Biochemist: A lone leucine sits among the threonines and glycines of a loop on our target, a cupin from an unclassified Streptomyces. The target sequence, possibly just one domain, is MTQEPVSLARALASFSDRWSPRIVTAVNDYDVRIAKVEGEHVWHVHDHTDEFFLVVEGELHIGLREPAGERTVVLPAGSVFTVPRGTEHKPYAPVPTAILMFEPTGTLTVGDRPGEIPDHVDATTGHALDPTPQPDDTLGS

The starting design, a helical minibinder of 66 residues, is DAIEFFRRILRYIFRKTPNPDDAFRQAYRYFRYRLRILREYGTPEEVEELKREFYAFIERERRRHQ

Backbone model:
Amino acid sequence: MTQEPVSLARALASFSDRWSPRIVTAVNDYDVRIAKVEGEHVWHVHDHTDEFFLVVEGELHIGLREPAGERTVVLPAGSVFTVPRGTEHKPYAPVPTAILMFEPTGTLTVGDRPGEIPDHVDATTGHALDPTPQPDDTLGS
Amino acid sequence: DAIEFFRRILRYIFRKTPNPDDAFRQAYRYFRYRLRILREYGTPEEVEELKREFYAFIERERRRHQ
């Protein structure tokens, strides 16, 4: 199969779930994932990989637990940020937000350490894109 | 317990992923990721335990989808 470009707008239109990343493409051993997010995720950590965030639309806040204490970084649309491995973090979106992530294939959304999985969090390694658009569920609505 | 968490995630994947092909793909990707970590940072016993648990789980799921 010949690779084709993936429209992020069309991909985002194809699902309505929050905190449930879809895989748009792969690069080497890494997924390129997109997600719609709003409200709080959970505190989690990836012990063996950095986690890259790019904000496509909206605004993402990332709480960070560092040796010096807790801080929050704010990512408006068009911003990028990498959470270093071993740093416990919690994404939060005060408004409907679309993000792109870049992380090793098989990375779990709730991190590497055992813990509770709240009902509002999708513990996944990323879902396949549904090719059927969802016209009534866009961040532009 | 790391192996109990692994089992819980596998069950979660199959419960929450309607498309069986996607569920199997996710399970294999999660297994390979965990296996790579254990091969580098874990013990041979942990590697073999993960392999046993995964393949037993996958075999049960394959029978359900036949």
């Amino acid at each position: 199969m010949t690779q084709e470009p993936v429209s992020l707008a069309r991909a985002l239109a194809s699902f309505s779930d929050r905190w449930s990343p879809r895989i748009v493409t792969a690069v080497n051993d890494y997924d390129v994932r997109i997600a719609k997010v709003e409200g709080e995720h959970v505190w989690h950590v990836h012990d063996h990989t950095d986690e890259f965030f790019l904000v496509v639309e909206g605004e993402l806040h990332i709480g960070l637990r560092e040796p010096a204490g807790e801080r929050t970084v704010v990512l408006p649309a068009g911003s990028v940020f990498t959470v270093p491995r071993g740093t416990e973090h919690k994404p939060y979106a005060p408004v409907p937000t679309a993000i792109l992530m870049f992380e090793p294939t098989g990375t779990l959304t709730v991190g590497d350490r055992p813990g509770e999985i709240p009902d509002h969090v999708d513990a996944t390694t990323g879902h396949a894109l549904d090719p059927t658009p969802q016209p009534d569920d866009t961040l532009g609505s | 317990d790391a192996i109990e968490f692994f089992r819980r995630i596998l069950r979660y994947i199959f419960r929450k992923t309607p498309n069986p092909d996607d569920a199997f793909r996710q399970a294999y990707r999660y297994f390979r990721y965990r296996l790579r970590i254990l091969r580098e940072y874990g013990t041979p016993e942990e590697v073999e335990e993960l392999k046993r648990e995964f393949y037993a789980f996958i075999e049960r799921e394959r029978r359900r989808h036949q």

What kind of evidence do we have?

Structural biologist: All the structures and effects on binding here are computed, and none is measured. Each round is compared with the parent, the best design so far.

Biochemist: What does A2->E do, at the start of the binder's first helix?

Structural biologist: It is predicted to be harmless, with no real gain, so the parent stays. Neither side chain keeps steady contact with the target.

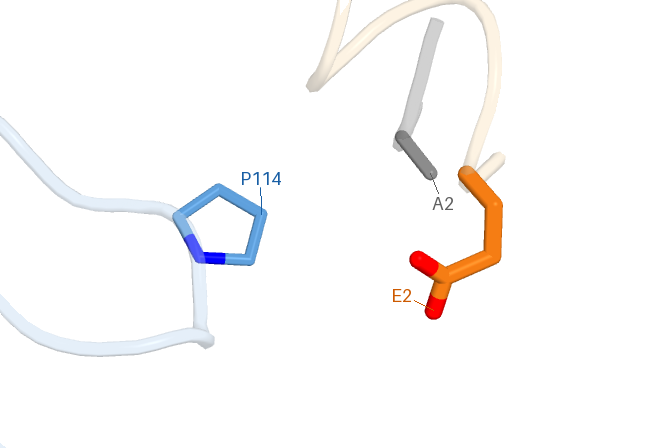
A2->E near target P114, with the old side chain gray, the new one orange and target residues blue. These views use one predicted model apiece and draw its polar contacts as dashes; only those that persist from model to model count as bonds in the text.

Biochemist: How about F5->N, R8->Q and Y12->F, along that helix?

Structural biologist: The score is about level, and the parent stays. Binder position 5 gives up packing on target L108 and P114 and only grazes D112. Position 8 loses its hydrogen bond to the target's G115 backbone, while F12, lacking tyrosine's hydroxyl, loses its hydrogen bonds and rests on target I117 and A123. The pose shifts and binder I9 reaches target P114, which may compensate.

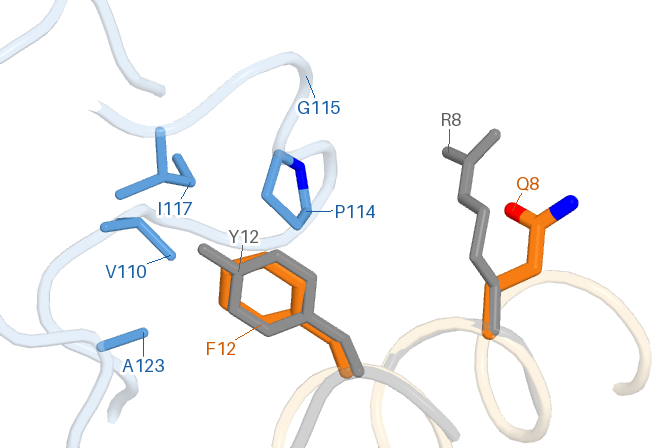
Y12->F and R8->Q near target P114, G115, I117 and A123, with the old binder laid onto the new pose.

Biochemist: And Y30->L, in the second helix?

Structural biologist: It is far superior by the score and becomes the parent. Tyrosine packs against target L108 and T125, leucine only against T125. However, binder Q26 gains a backbone hydrogen bond with T125, and binder R29 now reaches target I23 and the G126 backbone. A smaller nonpolar side chain may let the helix settle closer.

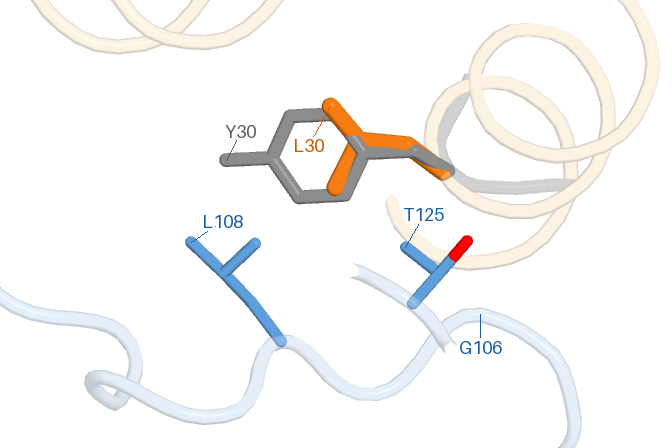
Y30->L beside target G106, L108 and T125.

Biochemist: What happens with Y41->P, further along that helix?

Structural biologist: The calculation strongly disfavors it. Tyrosine lies against target H48, whereas the variant has no reliable pose. Proline removes the aromatic ring and lacks a backbone NH, so it may also distort the helix.

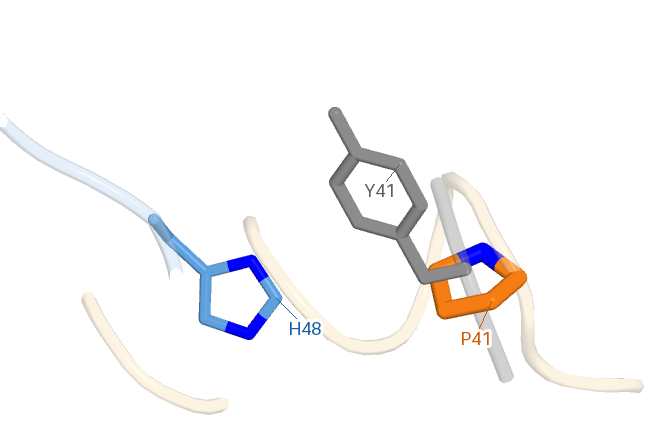
Y41->P beside target H48.

Biochemist: Suppose we combine Y12->R, R29->A and E49->R.

Structural biologist: That is predicted to be helpful, and all three enter the parent. Tyrosine packs on target I117 and A123 and bonds to the V121 and A123 backbone. Arginine keeps I117 and hydrogen-bonds to the backbone of I117, P118, D119 and V121, plausibly because its several donors suit a loop's exposed carbonyls. Binder A29 surrenders arginine's contacts with target I23, T105 and G126 for faint touches, and Q26 loses its recently gained bond. Position 49, in the third helix, has no lasting contact either way. The credit cannot be divided.

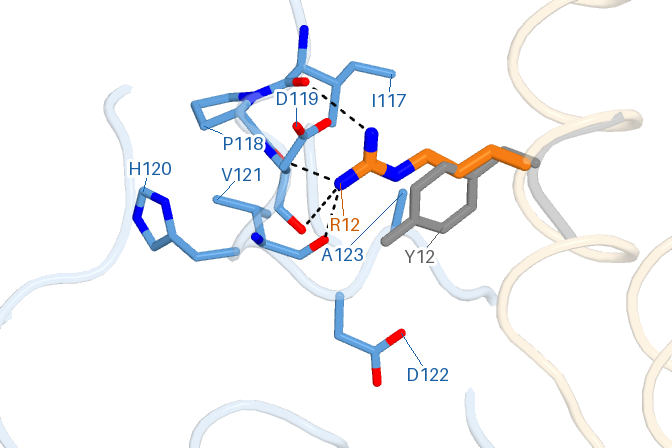
Y12->R against the target loop from I117 to A123.

Biochemist: What about I9->M in the first helix and P20->V in the second?

Structural biologist: The pair is favored by the calculation and is carried forward. Methionine packs on target L108 and I117, as isoleucine does, and neither residue at 20 engages the target. Elsewhere, binder L30 reaches L108, binder R34 forms a salt bridge with target D112, and binder F5 trades target R113 for D112. Flexible methionine may fit better, or losing proline may steady the helix.

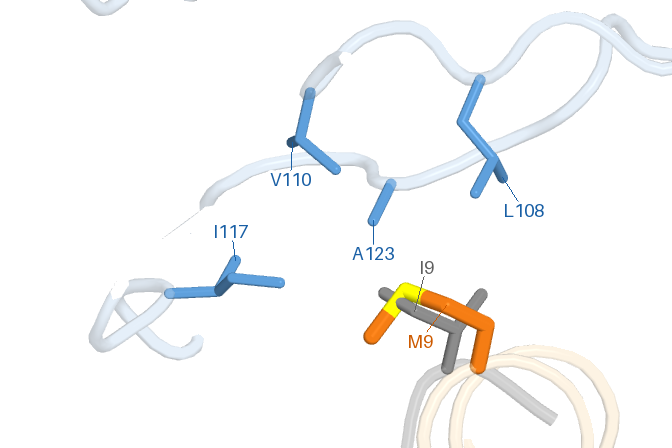
I9->M among target L108, V110, I117 and A123.

Biochemist: How do R12->Q, Y33->F and Y41->N fare?

Structural biologist: They are inferior by the score, so the parent stays. Of arginine's backbone partners, Q12 keeps only target V121, and binder K16 loses its salt bridge to target D119. F33 retains tyrosine's packing on target P104, G106 and T107 and adds T49, but N41 scarcely reaches H48. The losses at 12 and 41 look the likelier causes.

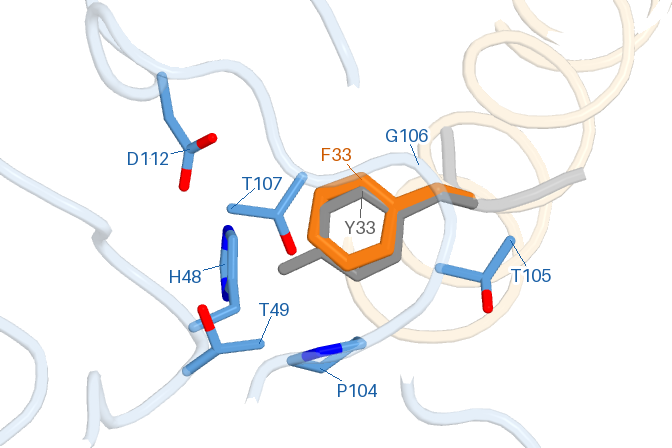
Y33->F near target T49, P104, G106 and T107.

Biochemist: And D22->L with Y41->K, both in the second helix?

Structural biologist: The calculation disfavors them heavily. Aspartate hydrogen-bonds to target H127 and the A128 backbone; leucine's side chain cannot, and merely brushes A128. Lysine hardly touches H48, and binder R25 loses its bond to the target's G126 backbone. Both ends of the helix seem to loosen.

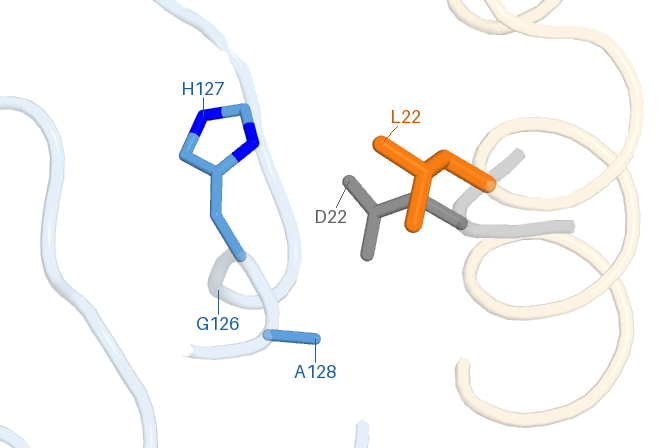
D22->L beside target G126, H127 and A128.

Biochemist: What if D22->L comes with A29->Y and L30->E?

Structural biologist: That is predicted to be very harmful. No dependable pose emerges, so I can only infer from the parent: the aspartate's bonds go, a bulky ring replaces alanine near target T105, and a charge replaces the leucine against target L108 and T125.

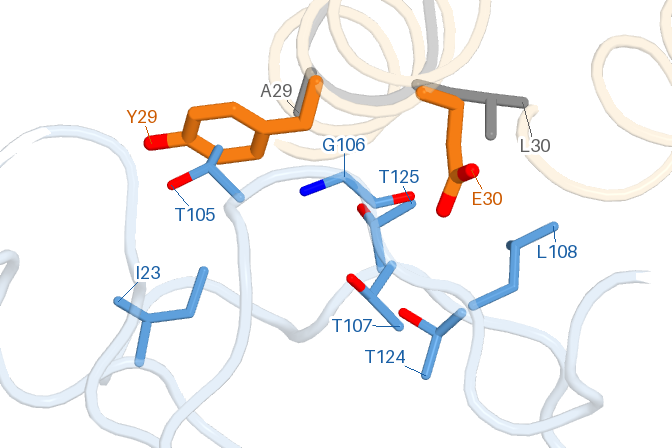
L30->E and A29->Y near target T105, L108 and T125, with the variant laid onto the parent's pose.

Biochemist: How about L30->D with Y41->F?

Structural biologist: The result is far inferior by the score, and its pose is uncertain. The parent's L30 covers target L108 and T125, where burying a carboxylate should be costly. Phenylalanine keeps a ring that could meet H48, so I suspect the aspartate, though neither replacement appears alone.

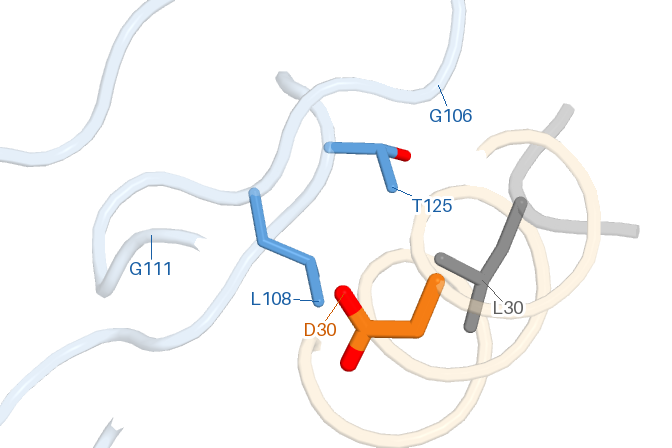
L30->D near target L108 and T125, with the variant laid onto the parent's pose.

Biochemist: What do F5->L and Y33->N give?

Structural biologist: They are disfavored by the calculation. Binder F5 spans target L108, D112 and P114, while leucine reaches only P114. N33 gains a hydrogen bond to the target's T105 backbone but keeps only G106 of tyrosine's packing partners. One bond apparently does not repay two lost rings.

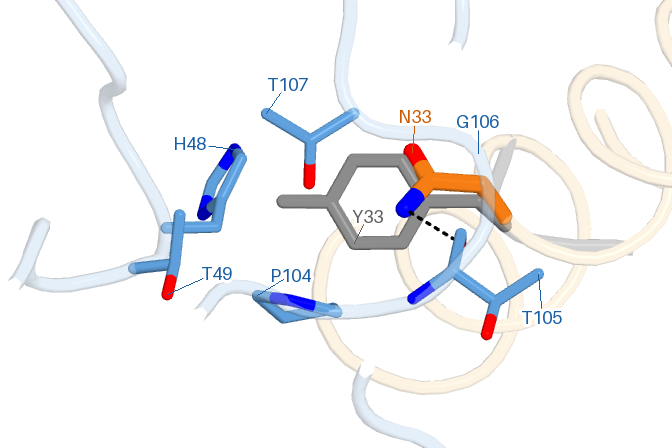
Y33->N beside the target stretch from P104 to T107.

Biochemist: And I37->R by itself, in the second helix?

Structural biologist: The predicted harm is large. Arginine still packs on target H48, as isoleucine does, but binder Y33 loses target T107 and the salt bridge from binder R34 to target D112 disappears. A long, charged side chain may unsettle its neighbors.

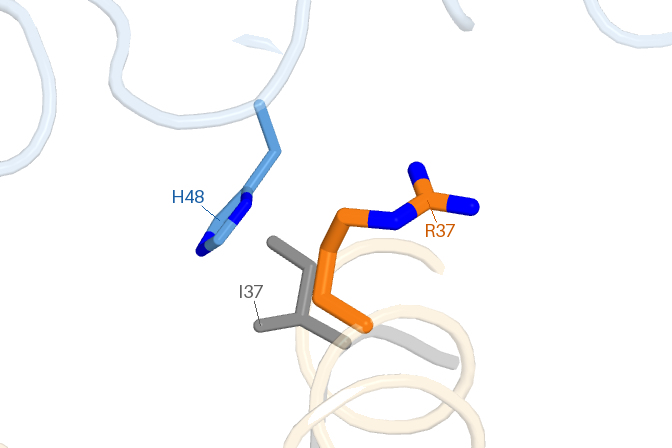
I37->R beside target H48.

Biochemist: What about R12->E with Q26->N?

Structural biologist: By the score, that is inferior to the parent. Glutamate cannot donate arginine's hydrogen bonds and just skims target A123. Binder R15 and K16 both lose their salt bridges to target D119, perhaps because the new acid repels it. The shorter N26 keeps its bonds to target T124 and T125 but exchanges H127 for the G126 backbone.

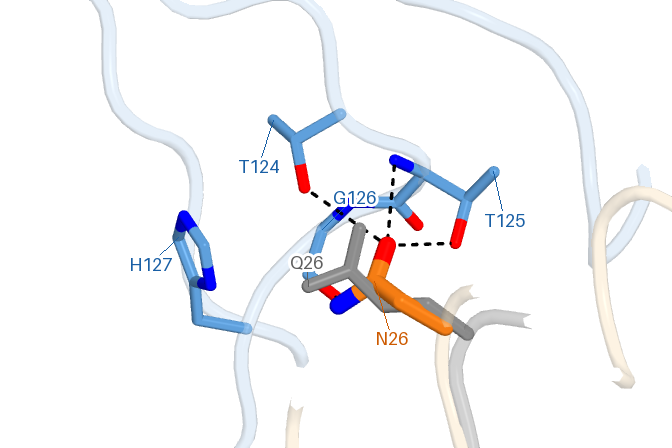
Q26->N beside target T124, T125, G126 and H127.

Biochemist: Suppose we make Q26->K, L30->T and Y33->T.

Structural biologist: They are strongly disfavored, and the calculation cannot place the binder with confidence. In the parent, Q26 bonds to target T124, T125 and H127, while L30 and Y33 supply packing. Lysine cannot accept hydrogen bonds as glutamine does, and threonines offer less surface and suit helices less well, so any could contribute.

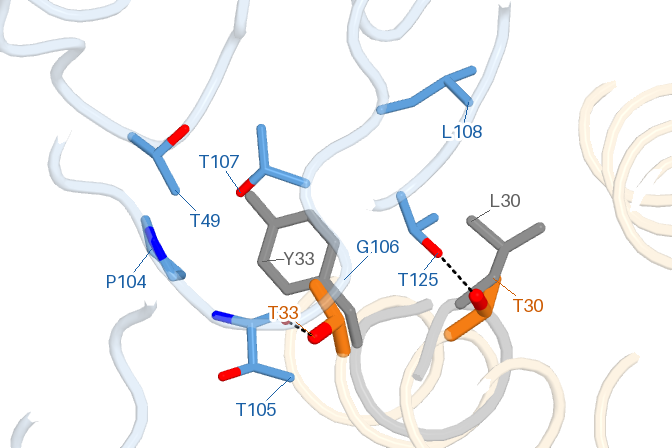
Y33->T and L30->T near target P104, G106, T107, L108 and T125.

Biochemist: How do D22->E, A29->R and Y33->N compare?

Structural biologist: They come out far inferior by the score. E22 keeps the bond to target H127 but loses A128. R29 regains target I23, T105 and the G126 backbone, while binder R25 loses its own bond to G126. N33 again trades most of the ring's packing for a bond to the T105 backbone. The added contacts evidently do not make up the losses.

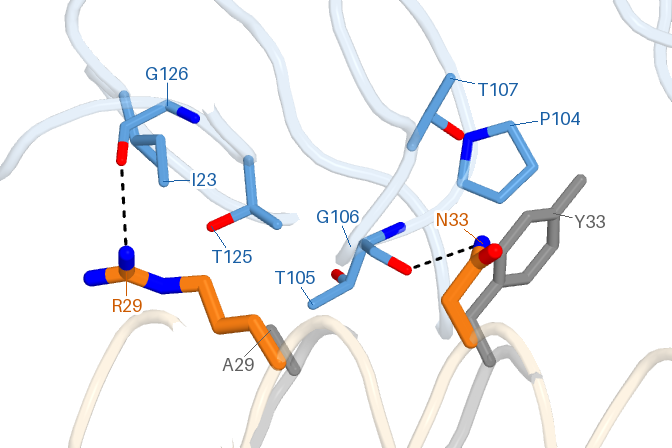
Y33->N and A29->R near target I23, P104, T105, G106 and G126.

Biochemist: And R36->Q, in the second helix?

Structural biologist: It is predicted to be harmless, and the parent stays. Arginine's salt bridge with target D29 dwindles to a slight touch, which suggests that this pairing contributes little.

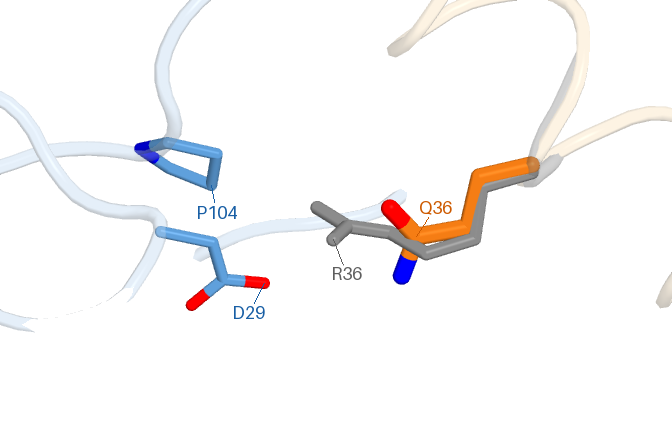
R36->Q near target D29 and P104.

Biochemist: Which design is best overall?

Structural biologist: The one carrying I9->M, Y12->R, P20->V, R29->A, Y30->L and E49->R. It is far superior to the start by the score, with a confidently predicted interface. Its sequence is DAIEFFRRMLRRIFRKTPNVDDAFRQAYALFRYRLRILREYGTPEEVERLKREFYAFIERERRRHQ

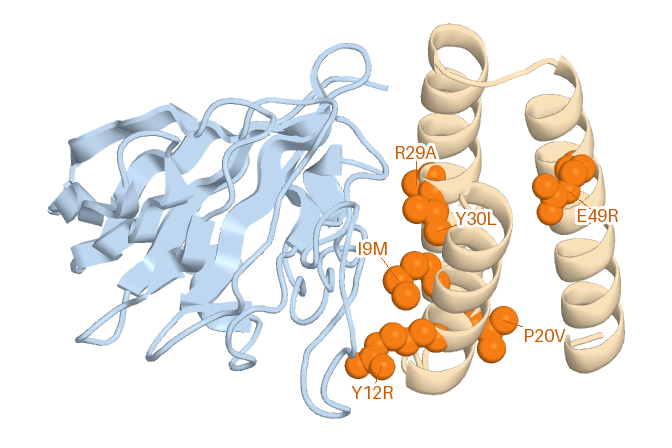
The final complex, with the target pale blue, the binder pale orange and side chains that differ from the start as orange spheres.

Biochemist: So what does this target want from a binder?

Structural biologist: The predictions favor nonpolar side chains around target L108, from binder F5, M9 and especially leucine rather than tyrosine at 30. They favor a ring at 33 over target P104, G106 and T107, with I37 and Y41 against H48. The preferred designs also bond to the target's loops: binder R12 to the backbone around D119, R15 and K16 to that aspartate, and D22 and Q26 to the stretch from T124 to A128. Positions 2 and 36 appear tolerant.

The predictions argue against arginine at 37 and proline at 41. Less certainly, because these replacements come in groups, they disfavor acids at 12 or 30, small polar residues at 33, and giving up the aspartate at 22.